Engineer: A histidine sits on a strand among the mostly hydrophobic residues of this site on a VOC family protein from Staphylococcus. The binder is a nanobody, and numbering is sequential along each chain.

The target is: MKFSPYLQLNGDTKEAIEFYENVFGARKLGVMTFGDIPTSPDFPLPPNVDHLVAHASIEIDGSTIMLADTFPGQPSEEGNLVIICITLDDKEQAHEIFEALAEDGQVEMPIAETSFSPAFGVVKDKFGVRFQIYTELNE

The starting design is: EVQLVESGGGLVQPGGSLTLSCAASGFTFSDYDMAWYRQAPGKKRELVAYIFLGGQTLYMKSVKGRFTISRDNAKNSVYLQMNSLRAEDTAVYYCAAFDFYEKKLYWGQGTLVTVSS

The predicted pose of the binder on its target:
Amino acid sequence: MKFSPYLQLNGDTKEAIEFYENVFGARKLGVMTFGDIPTSPDFPLPPNVDHLVAHASIEIDGSTIMLADTFPGQPSEEGNLVIICITLDDKEQAHEIFEALAEDGQVEMPIAETSFSPAFGVVKDKFGVRFQIYTELNE
Amino acid sequence: EVQLVESGGGLVQPGGSLTLSCAASGFTFSDYDMAWYRQAPGKKRELVAYIFLGGQTLYMKSVKGRFTISRDNAKNSVYLQMNSLRAEDTAVYYCAAFDFYEKKLYWGQGTLVTVSS
Repeated sequence: MKFSPYLQLNGDTKEAIEFYENVFGARKLGVMTFGDIPTSPDFPLPPNVDHLVAHASIEIDGSTIMLADTFPGQPSEEGNLVIICITLDDKEQAHEIFEALAEDGQVEMPIAETSFSPAFGVVKDKFGVRFQIYTELNE
Repeated sequence: EVQLVESGGGLVQPGGSLTLSCAASGFTFSDYDMAWYRQAPGKKRELVAYIFLGGQTLYMKSVKGRFTISRDNAKNSVYLQMNSLRAEDTAVYYCAAFDFYEKKLYWGQGTLVTVSS
């Protein structure tokens, strides 16, 4: 049994994948667009959907994140119930990742030292995805 | 090895109904989009219905409102409920799976649906 976050974005999944490749060093496992679907003349796709991601997966240090663009006419909505927690052991890397995620995003808790972490913060990126940065104590 | 096994085809009168089933094995079913294609004698194989792993569906114009594709990830199965069948729906129906890692289509062997009086 395995759990993976599945991000349903509103048309910008390709941009999000590139962003996460740059920020996290993510590696593409696979990307399938609506244009990759083998169709026939009598099977209409909505106009201008060929470039949208039907589904994709990326890998970051053995963890998998799944992504797709929402089905046309059914946009996803941002919520606050779920946050992706990033756990790492290097506070300088934590600051670099936090600052990169904050670009055109929204800082919800500035990254700082706390009683339980050398660098801890919460940020919503420009795609509306919420991350918690948690740096482990070195012992 | 990938295996797709269709069942549920047969002879039915116009206006009747059939449910096609496809049992899948040899891959992680929940990672794949699934589809039904059909091929009438002397015609090219055509996409009938498509279901994404997220549950969204798309249909061929002539079957929209009459056919329903669904999937059951717990049973590794995809279904095609066919209602209000017409003579033009007569074809061999194929289950298909899309491997997004290789961008490759896997096929079943097909099940015959004949709509006739």

Analyst: Every structure and every shift in binding here is predicted, not measured. Each variant is compared with the parent, the best design so far.

Engineer: Where does F52M+Q56R, in CDR2, stand relative to the starting design?

Analyst: Ahead in predicted binding, so it becomes the parent. M52 keeps the old ring's contacts with target F34 and A54, trading I37 for H55. Q56 only grazes target F71, whereas R56 lies against F34 and hydrogen bonds to the D69 backbone. Arginine's reach and hydrogen bond donors suit backbone carbonyls, though this pair doesn't separate the two changes.

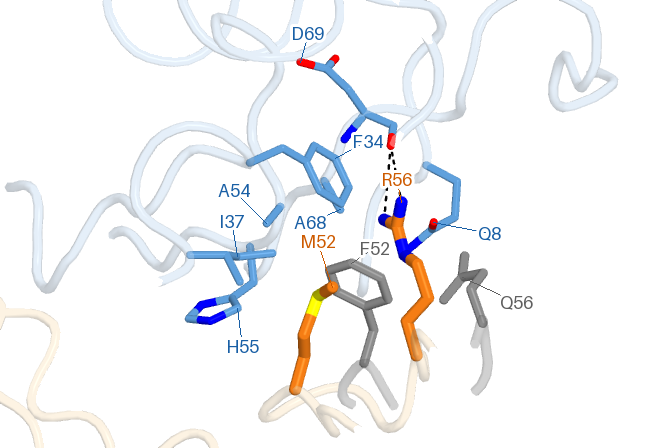
F52M+Q56R near target F34, I37, A54, H55 and D69, with old side chains gray, new ones orange and target residues blue. These views use one predicted model apiece and draw its polar contacts as dashes; only those that persist from model to model count as bonds in the text.

Engineer: Is the binder worse after F98M, in CDR3?

Analyst: No, it is predicted to bind better, and the change is kept. Both side chains touch target M32 and P38. Binder K103 gains a hydrogen bond to the target's V31 backbone, while contacts elsewhere lapse, including binder Y50 with target M32. A flexible chain may fit this hydrophobic spot more easily than a rigid ring.

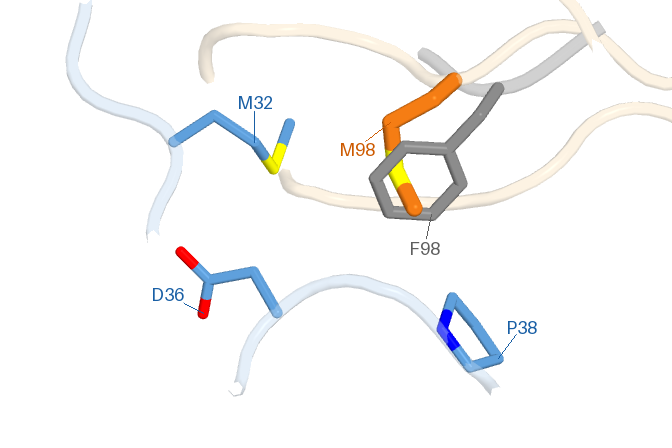
F98M beside target M32, D36 and P38.

Engineer: Does D99N+F100I, also in CDR3, favour binding or disfavour it?

Analyst: It favours predicted binding, and both changes carry forward. D99 only brushes target M32, and N99 has no lasting contact. F100 spreads across target G30, V31, M32, H55 and A56, while I100 keeps just M32 and H55, and neighbouring binder Y101 gains target G30. Shedding bulk or charge may help the loop settle, but neither change can be credited alone.

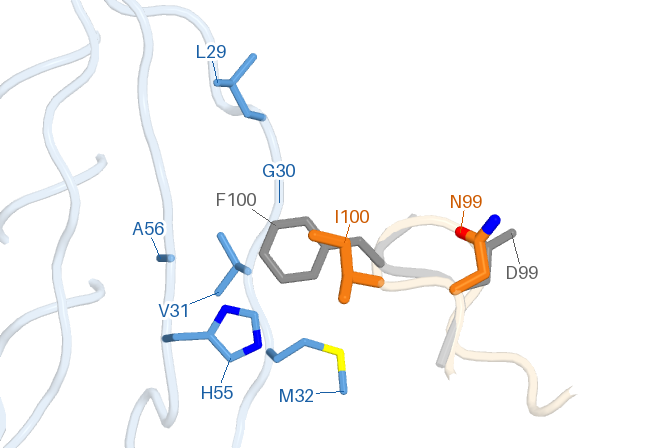
D99N+F100I with target G30, V31, M32, H55 and A56.

Engineer: Where does L105D stand against the parent?

Analyst: Far behind in predicted binding. This CDR3 leucine rests on target P38, and with aspartate the binder has no reliable placement. A carboxylate against proline's nonpolar ring would probably lose its water without gaining a partner.

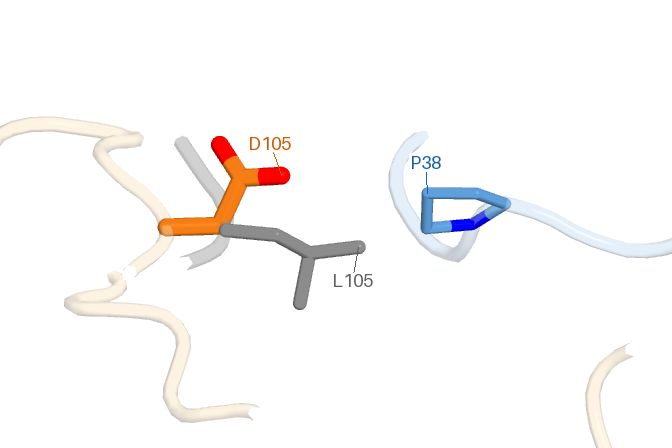
L105D by target P38, with the variant laid onto the parent's pose.

Engineer: Does M98V make it a worse binder?

Analyst: No, predicted binding is about the same, and the parent stays. V98 keeps target P38 but loses M32. Binder I100 also loses target H55, while framework L47 picks up target T39 and S40. A smaller aliphatic side chain seems acceptable, perhaps because these shifts offset each other.

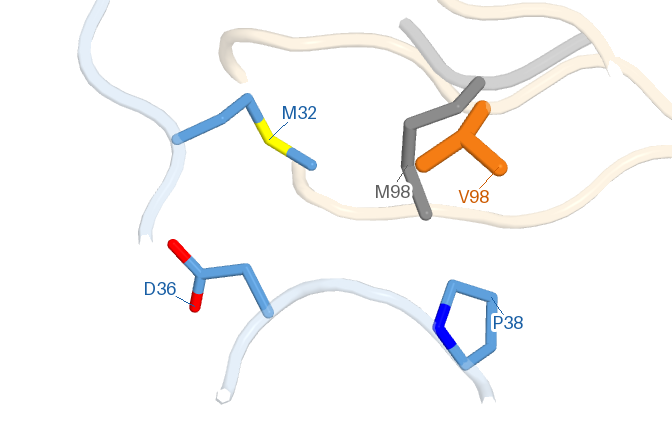
M98V beside target M32, D36 and P38.

Engineer: Does R56E+M98D help binding or hinder it?

Analyst: It greatly hinders predicted binding. The parent's R56 touches target F34 and hydrogen bonds to the A54 and D69 backbones, and its M98 covers target M32 and P38. The variant yields no trustworthy complex. Glutamate cannot donate those bonds and aspartate suits a nonpolar patch poorly, so either could be responsible.

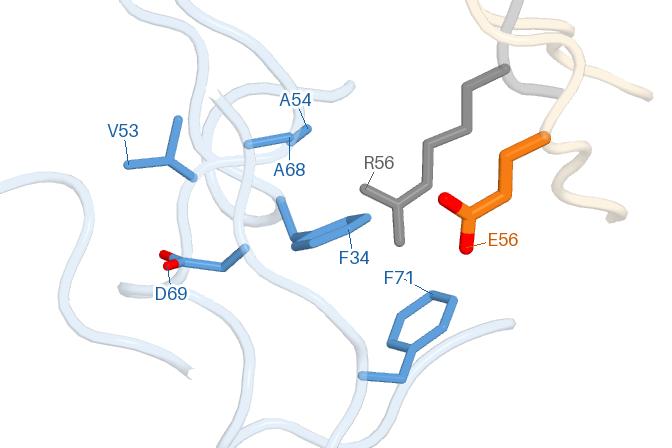
R56E among target F34, A54, D69 and F71.

Engineer: How does M52F+M98N compare with the parent?

Analyst: It falls far behind in computed binding. Restored F52 touches target F34, I37 and A54, where M52 touches A54 and H55. N98 loses target P38 and scarcely reaches M32, and binder R56 and Y101 lose their bonds to target A54 and L29. A polar residue at 98 is a plausible cause, though the ring at 52 may also disturb R56.

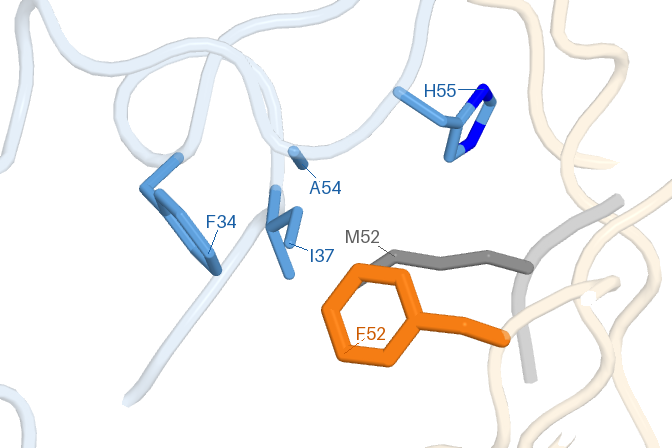
M52F with target F34, I37, A54 and H55.

Engineer: Is binding weaker after R56K+L105M?

Analyst: Yes, it is predicted to be much weaker. M105 touches target P38 as leucine does, but K56 merely skims target A68 and D69, without arginine's F34 contact or backbone bonds. That suggests positive charge alone is insufficient at 56, although a cost from M105 cannot be excluded.

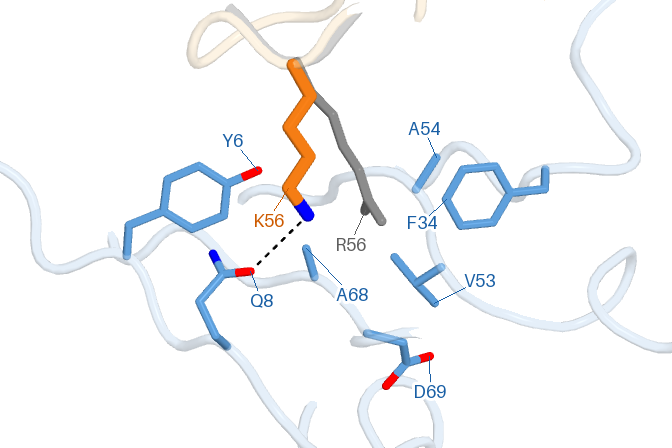
R56K near target F34, A54, A68 and D69.

Engineer: Does L53G+Y101L favour binding or disfavour it?

Analyst: It strongly disfavours predicted binding, leaving no dependable arrangement. In the parent, CDR2's L53 leans on target H55, while CDR3's Y101 lies along target L29 and G30 and hydrogen bonds to the L29 backbone. Glycine removes a side chain and leucine lacks tyrosine's ring and hydroxyl, so both changes may loosen the hold on the strands.

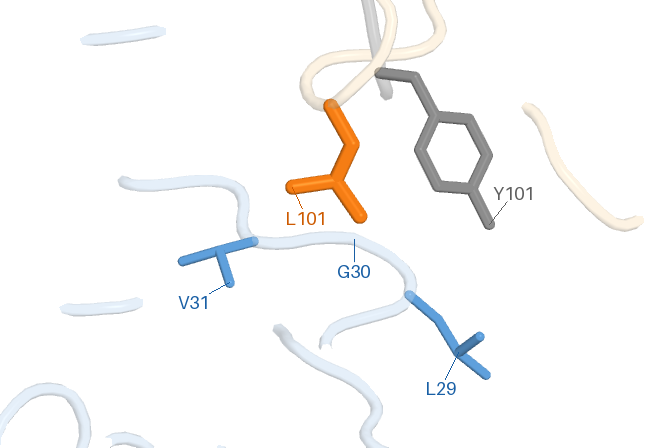
Y101L by target L29, G30 and V31, with the variant laid onto the parent's pose.

Engineer: Where does R56Q stand on its own?

Analyst: Far behind the parent in predicted binding. Q56 touches target F71 in place of F34 and loses the backbone bonds to A54 and D69. Binder L58 likewise moves from target F34 to F71, and binder Y101 loses its bond to target L29. This isolates arginine's value in this parent, probably from its long chain and flat, donor-rich tip.

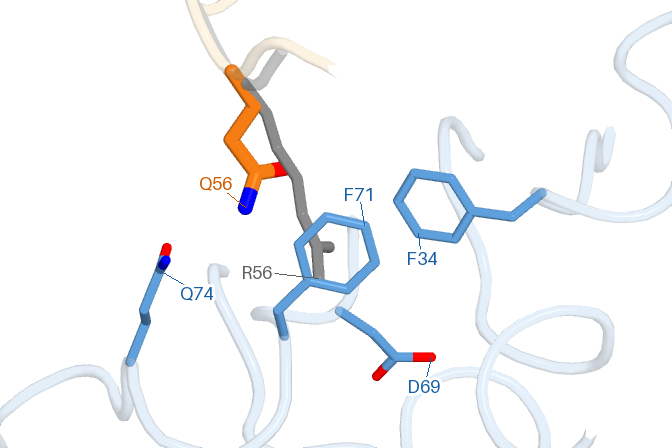
R56Q near target F34, D69 and F71, with the parent laid onto the variant's pose.

Engineer: Is the binder worse after M98Y?

Analyst: Yes, it is predicted to bind worse. Y98 keeps target M32 and P38 and adds a hydrogen bond to the D36 backbone, but binder K103 loses its bond to target V31. That bond is also absent with F98 and survives with V98, so an aromatic ring here may unsettle the loop.

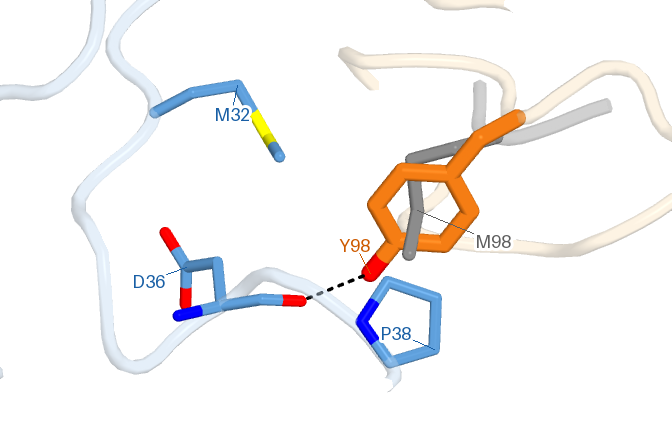
M98Y beside target M32, D36 and P38.

Engineer: Does L53R+L58Y, in CDR2, work for binding or against it?

Analyst: Heavily against it in the prediction, with no credible placement. The parent's L53 meets target H55, and its L58 nestles among target F34, F43 and L45. Arginine adds charge and tyrosine may crowd that hydrophobic cluster, but their effects cannot be separated.

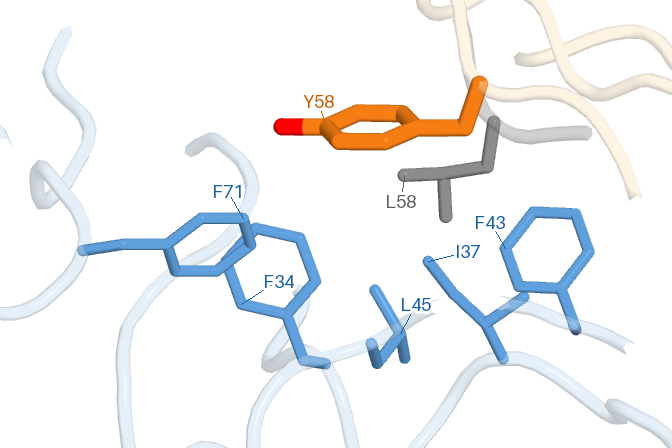
L58Y among target F34, I37, F43, L45 and F71.

Engineer: Where does L53V stand relative to the parent?

Analyst: About level in predicted binding, so the parent keeps leucine. Valine touches target H55 too, suggesting that a shorter hydrophobic side chain is enough to meet the ring.

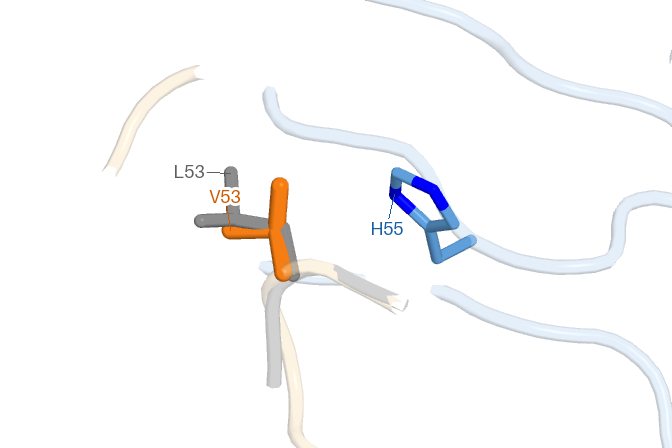
L53V beside target H55.

Engineer: Does R56Q+I100L leave a poorer binder?

Analyst: Yes, predicted binding is far poorer. No convincing complex emerges to compare with the parent, where R56 engages target F34, A54 and D69, and I100 meets target M32 and H55. R56Q alone is already very costly, so this says little about leucine at 100.

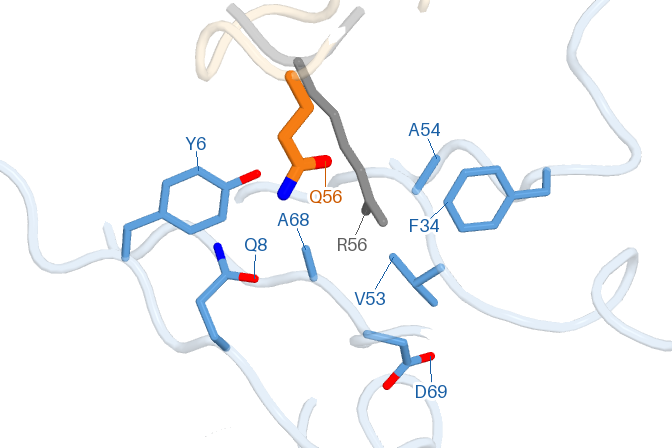
R56Q with target F34, A54, A68 and D69.

Engineer: Does D33Y+L53K favour binding or disfavour it?

Analyst: It sharply disfavours modelled binding, and the binder's position becomes uncertain. Both parent residues touch target H55, and D33, in CDR1, also hydrogen bonds to it. A bulky ring replacing that small acceptor, or a positive charge replacing leucine, could spoil the fit around the histidine.

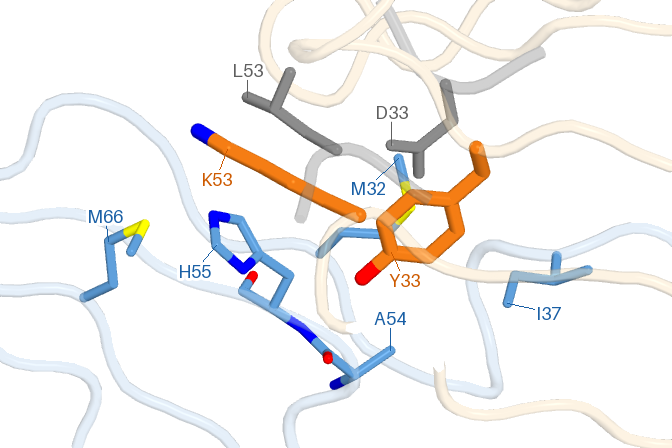
D33Y+L53K around target M32, A54, H55 and M66.

Engineer: Which design is best overall?

Analyst: The one carrying F52M+Q56R+F98M+D99N+F100I. It is predicted to bind far better than the start, with moderate confidence in its interface.

Its sequence is: EVQLVESGGGLVQPGGSLTLSCAASGFTFSDYDMAWYRQAPGKKRELVAYIMLGGRTLYMKSVKGRFTISRDNAKNSVYLQMNSLRAEDTAVYYCAAMNIYEKKLYWGQGTLVTVSS

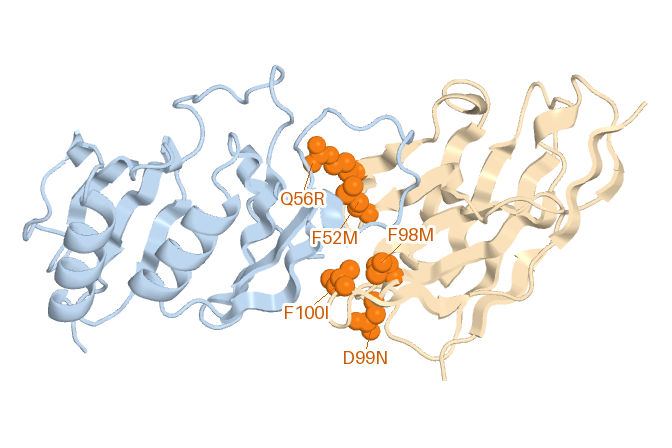
The whole final complex, with the target pale blue, the binder pale orange and side chains that differ from the start as orange spheres.

Engineer: What does this target want from a binder?

Analyst: The predictions favour arginine at binder 56, lying against target F34 and bonding to the A54 and D69 backbones. They favour aliphatic side chains around target P38: methionine or valine at binder 98, and leucine at 105. At target H55, leucine and valine serve about equally at binder 53.

Other preferences rest on contacts and paired changes, so they are less certain. These are binder D33, M52 and I100 around target H55, binder L58 against target F34, F43 and L45, and binder Y101 along target L29 and G30.

The predictions argue against glutamine at binder 56, aromatic rings at 98 and aspartate at 105. More tentatively, they discourage lysine or glutamate at 56, small polar residues at 98, and glycine or positive charge at 53. Overall, they favour well-fitting hydrophobic side chains, supported by hydrogen bonds to the target's backbone, over added bulk.